# A nanobody against a DUF5130 domain-containing protein

The starting design was a nanobody that lay against a helix of its target, a DUF5130 domain-containing protein, using both its CDR loops and its framework.

Target: MPAGDPSAIASGAVPITDSQRRDLMTIVDKARTLSGFAFAIYVGPLPAGRASALEQHATLRDPAATVLVAVSPAERLLEIVTGANVAVDLDDQSCRLAALSMTTSFAAGDLVGGLREGCAMLAEHARYPRVLHLDEPA

Starting nanobody: EVQLVESGGGLVQPGGSLTLSCAASGSISGIDVMAWYRQAPGKKRELVAGIFSDDPLGYMDSVKGRFTISRDNAKNSVYLQMNSLRAEDTAVYYCAAVRGQKNQAVYWGQGTLVTVSS

Co-folded model of the target and the binder:
Amino acid sequence: MPAGDPSAIASGAVPITDSQRRDLMTIVDKARTLSGFAFAIYVGPLPAGRASALEQHATLRDPAATVLVAVSPAERLLEIVTGANVAVDLDDQSCRLAALSMTTSFAAGDLVGGLREGCAMLAEHARYPRVLHLDEPA
Amino acid sequence: EVQLVESGGGLVQPGGSLTLSCAASGSISGIDVMAWYRQAPGKKRELVAGIFSDDPLGYMDSVKGRFTISRDNAKNSVYLQMNSLRAEDTAVYYCAAVRGQKNQAVYWGQGTLVTVSS
Repeated sequence: MPAGDPSAIASGAVPITDSQRRDLMTIVDKARTLSGFAFAIYVGPLPAGRASALEQHATLRDPAATVLVAVSPAERLLEIVTGANVAVDLDDQSCRLAALSMTTSFAAGDLVGGLREGCAMLAEHARYPRVLHLDEPA
Repeated sequence: EVQLVESGGGLVQPGGSLTLSCAASGSISGIDVMAWYRQAPGKKRELVAGIFSDDPLGYMDSVKGRFTISRDNAKNSVYLQMNSLRAEDTAVYYCAAVRGQKNQAVYWGQGTLVTVSS
């Protein structure tokens, strides 16, 4: 399904445009296709920082096989949460590099461009043993 | 505020080498990562290499094996050794410093031009 899961893009008090939402949905779908893992994006408040991002991650359809990228422009926060099945293939150093790339794009005012590049980096570095798996990511 | 001063750019032939330097000063306490970015004409600025205070990090795939990032904490400086340069490496190279996860702030240098041409 090329459109992906509409619930993969969530926004809180910070508005995103319909055009931005469509771009983010495309970004998430491409990352899933490349990596075999689900991706989700949250743009909105993270009042407890990483704990808020973990709460958002837990609400997803299949948290164990999902990477969440949570951005709070108001608090100037970025959190990447990898599900347990993803963490086997996507190491901490790859997440830190992707976060570095996204942080500099966000500071330049390019939210969608930063998310596009960051999700692509994460998907490229995520290892999913496709030849050994008969299941599809949820 | 953090002040970053890049140096070492110039004109070099393909296959040549350059070393870029970036000296940091000011309120440098709490800087988690120093990084090099580049921007070629008509392209967006892209991350080239980053070094965290605790570990070396990665390089973009196109420069891996050719570029090396390093630091000298005594001089508050980071370096980018660029070997086997190619025409596509032509760009303005920027040093960046990133402060803390919760209060992420990015500081940029003025940039130094690298031209790879025969």

All structures and binding changes here were computed, not measured. Numbering runs sequentially along each chain and follows no antibody scheme.

Binder V33, L47 and V98 gathered around target L100, whose backbone hydrogen-bonded to binder Y37. CDR2 met target Q93 and R96, CDR3 reached target T103 and the strand residue L77, and framework K44 formed a salt bridge with target E117. Each candidate was built on, and compared with, the parent sequence, meaning the best design at that point.

## F52L

Binder F52, in CDR2, rested against target R96. With leucine there, predicted binding was weaker than for the parent sequence. No reliable pose emerged, but a flat ring may suit arginine better than a branched side chain does.

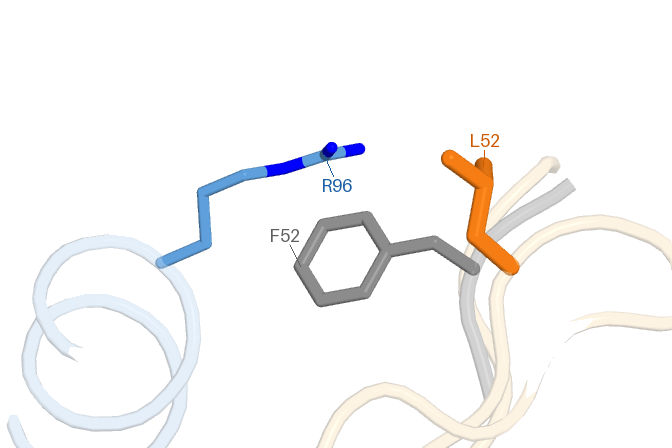
F52L laid onto the parent pose, with the old side chain gray, the new one orange and target R96 blue. Here and below, any dashes link polar atoms that lie close in one sampled model; the description keeps to bonds found in a majority of the models.

## D54W

Binder D54, also in CDR2, formed a salt bridge with target R96. When it became tryptophan, modelled binding went down. The new placement was uncertain, though losing the charge pair was a likely cost.

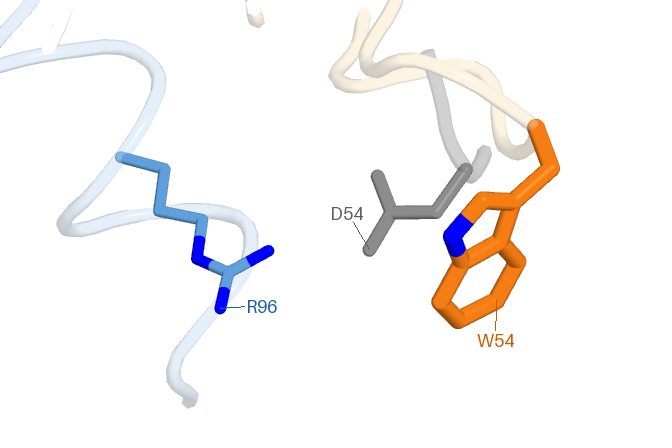
D54W beside target R96.

## G58D

In CDR2, binder G58 only grazed target L97. According to the model, aspartate here likely diminished binding. The complex could not be placed confidently; a carboxylate may have been unwelcome beside leucine.

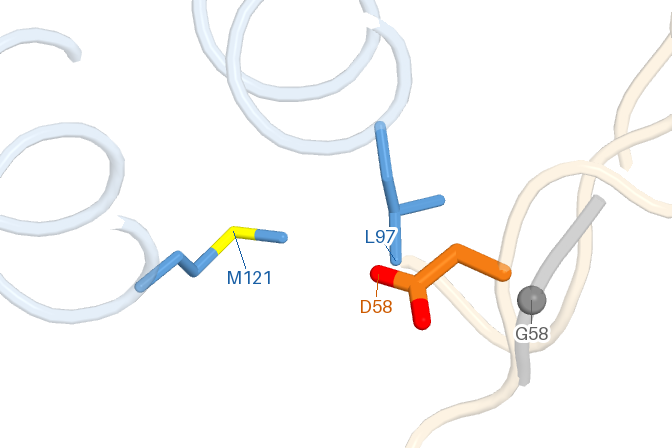
G58D laid onto the parent pose, with target L97 and M121.

## V33W

Binder V33, in CDR1, leaned on target L100. V33W and the parent sequence were predicted to be about equivalent. Tryptophan covered target A99, L100 and T103, but binder Y37 lost its hydrogen bond to target L100 and binder W108 left target T104. Gains and losses perhaps cancelled, and valine stayed.

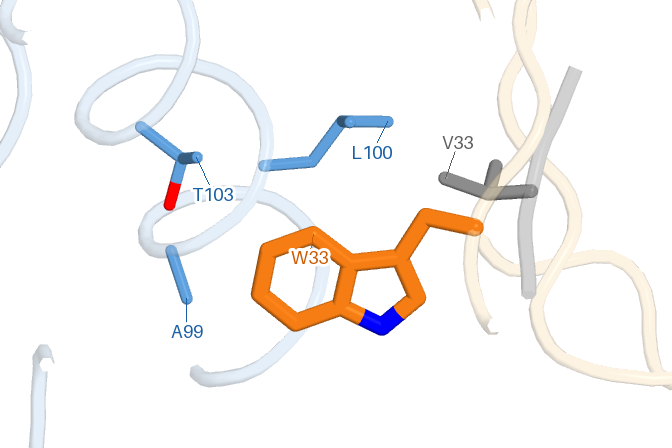
V33W with target A99, L100 and T103.

## V106T

Binder V106, in CDR3, sat against target T103. With threonine substituted, computed binding fell. There was no dependable pose, but the two side chains are so alike in shape that the added polarity was the likely cause.

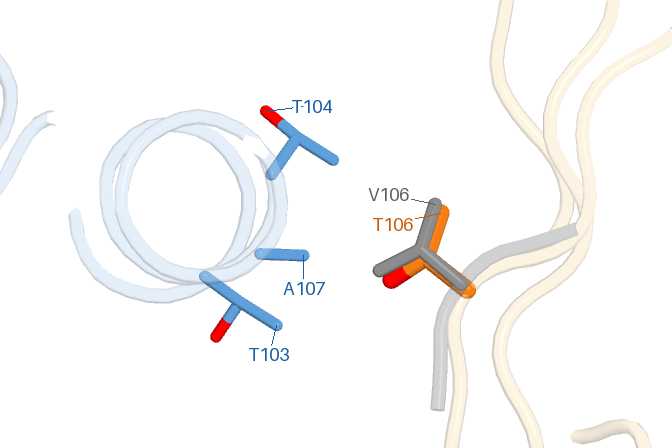
V106T laid onto the parent pose, with target T103, T104 and A107.

## A35F

Binder A35, in CDR1, lightly brushed target L100. The model suggested that phenylalanine here reduced binding. The geometry was unresolved, though a large ring could have crowded the binder residues already surrounding that leucine.

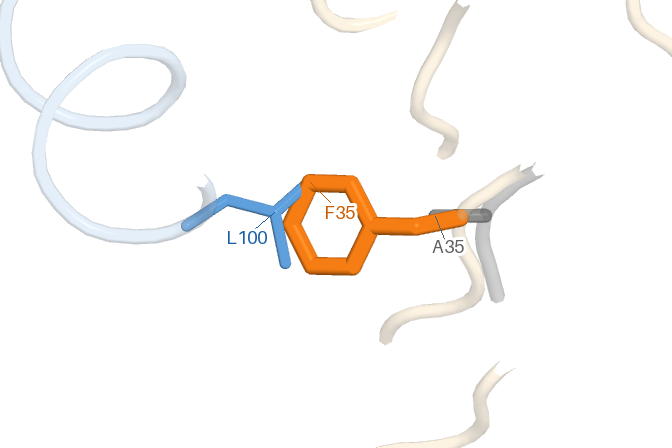
A35F laid onto the parent pose, with target L100.

## P56V and Q101Y

Binder P56 in CDR2 and Q101 in CDR3 made only glancing contact with target Q93 and L77, respectively. Against the parent sequence, the double change was predicted to bind far more strongly, and both were carried forward.

V56 now packed against target R96, while Y101 merely skimmed target R76 and L77. Binder Q104 gained contact with target R76, and binder V106 lost target T103. Removing proline may have let CDR2 settle, and tyrosine may have repositioned CDR3, but their contributions could not be separated.

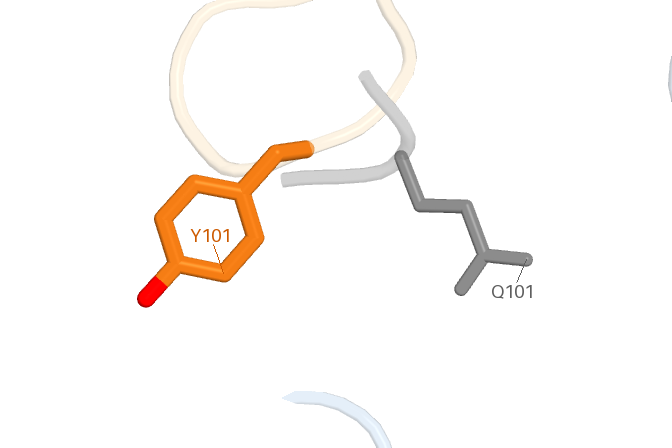
Q101Y, with no target residue near enough to be drawn.

## Y59G

Binder Y59, in CDR2, scarcely reached target L97. When it was cut back to glycine, predicted binding dropped sharply, and no trustworthy pose remained. So slight a contact does not explain the loss; tyrosine may have supported the nanobody's own structure.

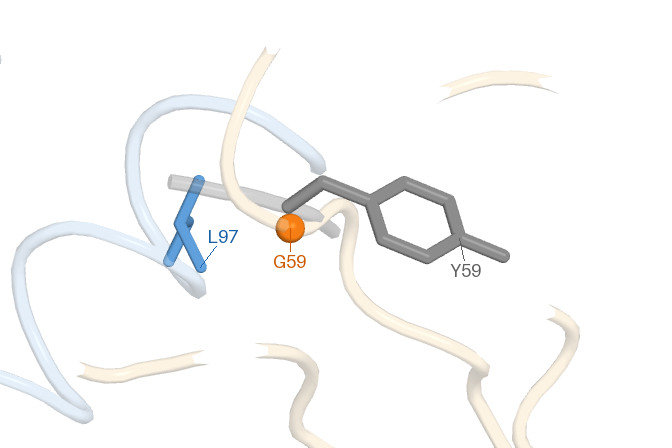
Y59G near target L97.

## Y59W and Q104D

This candidate changed Y59, at the fringe of target L97, together with CDR3's Q104, which lay against target R76 and T103. By the model's account, the pair likely diminished binding greatly. Without a reliable structure or either change alone, neither could be blamed, but an acid near target R76 was evidently no guarantee of improvement.

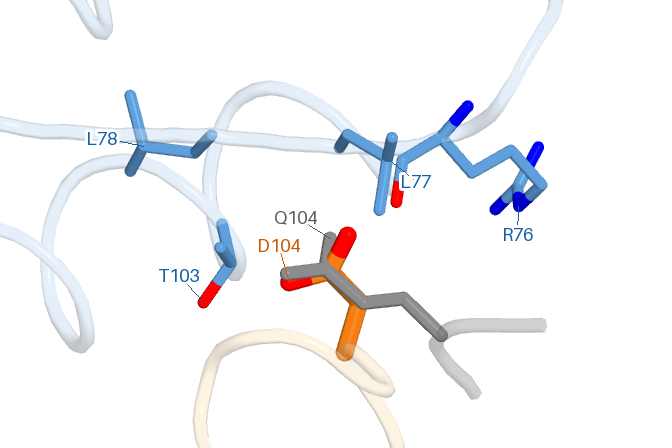
Q104D with target R76, L77, L78 and T103.

## G100L

Binder G100, in CDR3, had no consistent contact with the target. G100L came out stronger than the parent sequence in predicted binding and was kept.

The leucine settled onto target A99, L100 and T103. Binder V98 also reached target T103, and binder Q104 hydrogen-bonded to that threonine and, backbone to backbone, to target R76. Binder F52 lost contact with target L100. Covering a largely nonpolar patch of helix probably helped directly and may have steadied the loop.

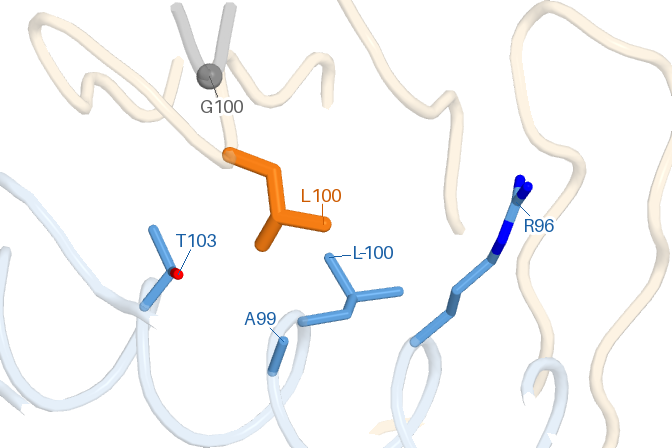
G100L with target R96, A99, L100 and T103.

## L100D

Binder L100 now covered target A99, L100 and T103. When aspartate replaced it, modelled binding declined. The aspartate found no lasting partner, binder V98 and V106 came off target T103, and binder Q104 exchanged its backbone pairing with target R76 for a different hydrogen bond to that residue. This supported the idea that the patch prefers a hydrophobic side chain.

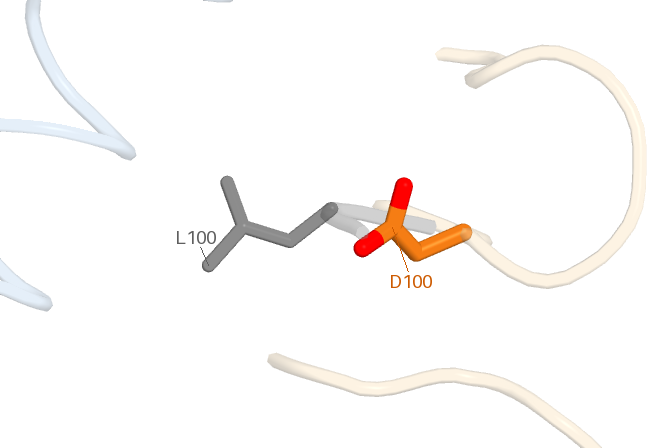
L100D, with the parent binder laid onto the new pose and no target residue near enough to be drawn.

## F52L on the updated parent sequence

Binder F52 still rested on target R96 when leucine was tried again. The model indicated that binding likely suffered badly. Leucine made no stable contact, and although binder L57 moved against target R96, that arginine lost both the D54 salt bridge and its packing with V56. Binder Y37 also lost its hydrogen bond to target L100. The ring seemed to organize CDR2 around the arginine.

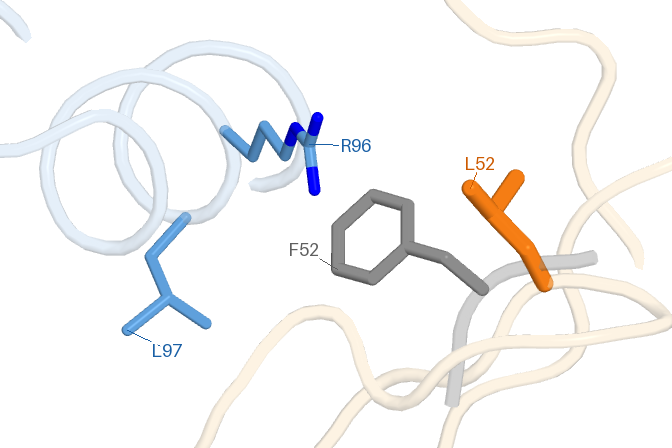
F52L with target R96 and L97.

## G58H

Binder G58, still only just touching target L97, was next changed to histidine. Predicted binding was far stronger than for the parent sequence, and the change was retained.

H58 packed against target L97, binder F52 added target Q93 and L97, and binder Y101 reached target L78. Binder Y37 gave up its hydrogen bonds to target L100 and T104 and its packing on the latter. Given the earlier aspartate result, the site apparently had room for a side chain but preferred a largely neutral ring to a negative charge.

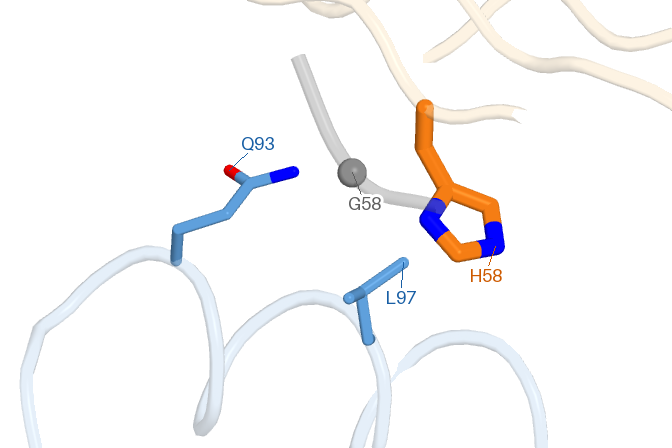
G58H with target Q93 and L97.

## V98S and L100M

In CDR3, V98 contacted target L100 and T103, while binder L100 lay on target A99 and L100 and made a backbone hydrogen bond to target T103. With both changes applied, computed binding went down.

Methionine preserved the leucine's contacts, whereas serine hardly reached target L100. Binder V56, Y101 and V106 lost packing on target Q93, L78 and T104, respectively, though binder Q104 gained target L77. The smaller, polar serine was the likelier cause, but it was never tested alone.

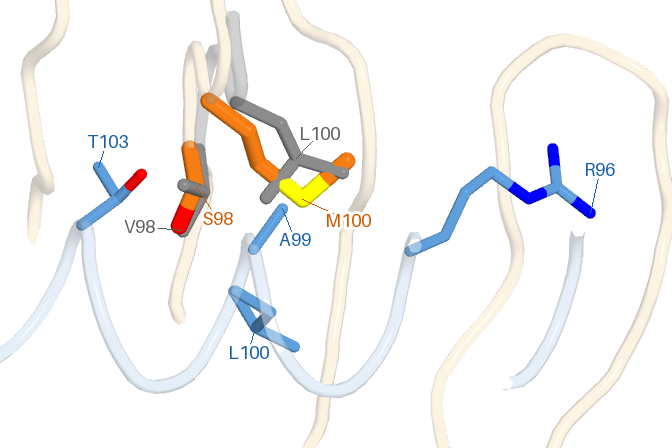
V98S and L100M with target R96, A99, L100 and T103.

## A105Q

Binder A105, in CDR3, made marginal contact with target T103. In the model, glutamine likely had little effect on binding, and it was not adopted. It hydrogen-bonded to target R76 while binder Y101 lost its packing on target L78, possibly an even trade.

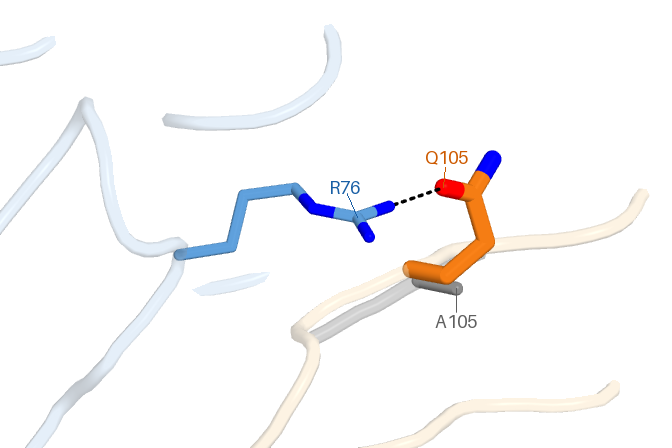
A105Q beside target R76.

## Q104H

Binder Q104 packed against and hydrogen-bonded to both target R76 and T103. Q104H was roughly equivalent to the parent sequence in predicted binding, so glutamine stayed. Histidine kept that packing and the backbone bond to target R76 and added target L77 and F106, while binder L100 reached target R96. The extra packing may have just offset the lost hydrogen bond to target T103.

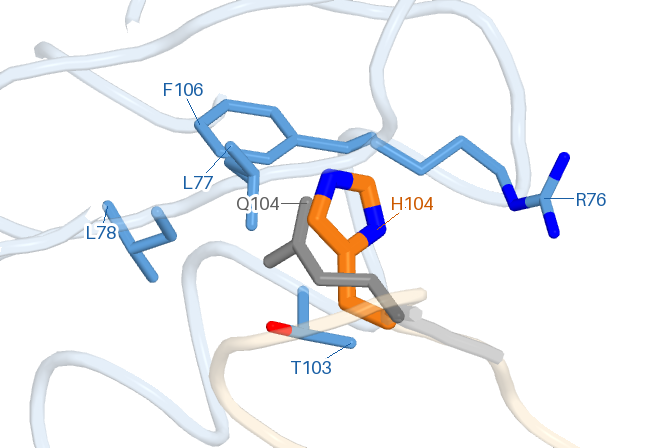
Q104H with target R76, L77, L78, T103 and F106.

## The final design and what the target favors

The best design carried P56V, G58H, G100L and Q101Y. It had a confidently modelled interface and was predicted to bind far better than the start.

Final nanobody: EVQLVESGGGLVQPGGSLTLSCAASGSISGIDVMAWYRQAPGKKRELVAGIFSDDVLHYMDSVKGRFTISRDNAKNSVYLQMNSLRAEDTAVYYCAAVRLYKNQAVYWGQGTLVTVSS

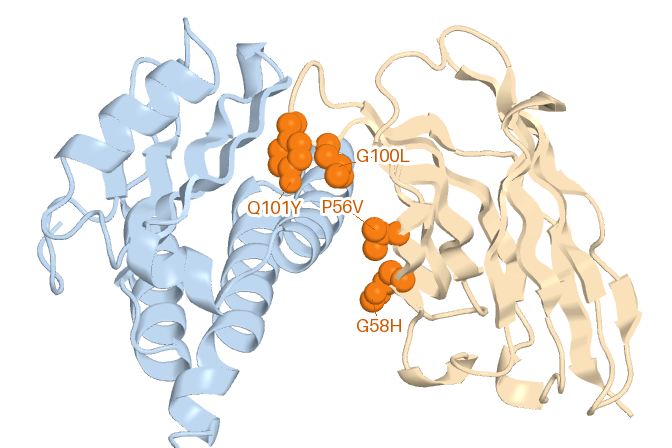
The final complex, with the target pale blue, the binder pale orange and side chains that differ from the start as orange spheres.

The predictions favored a binder that covers the target helix and pairs with the neighboring strand. Around target Q93, R96 and L97, CDR2 did best with an aromatic F52, an acidic D54 and a ring such as histidine at 58. Along target A99, L100 and T103, CDR3 did best with aliphatic side chains at 98, 100 and 106. At the strand, binder Y101 paired backbone to backbone with target L78, as N103 and Q104 did with target R76, and binder position 104 accepted glutamine or histidine. Binder V56 and Y101 were supported only as a pair.

The predictions argued against giving the binder an acid at 58 or 100, a polar residue at 106 and probably 98, a bulky ring at 35 or glycine at 59, and against removing the ring or the charge that met target R96. Extra contacts from binder positions 33, 104 and 105 brought no predicted gain when existing ones were lost in exchange.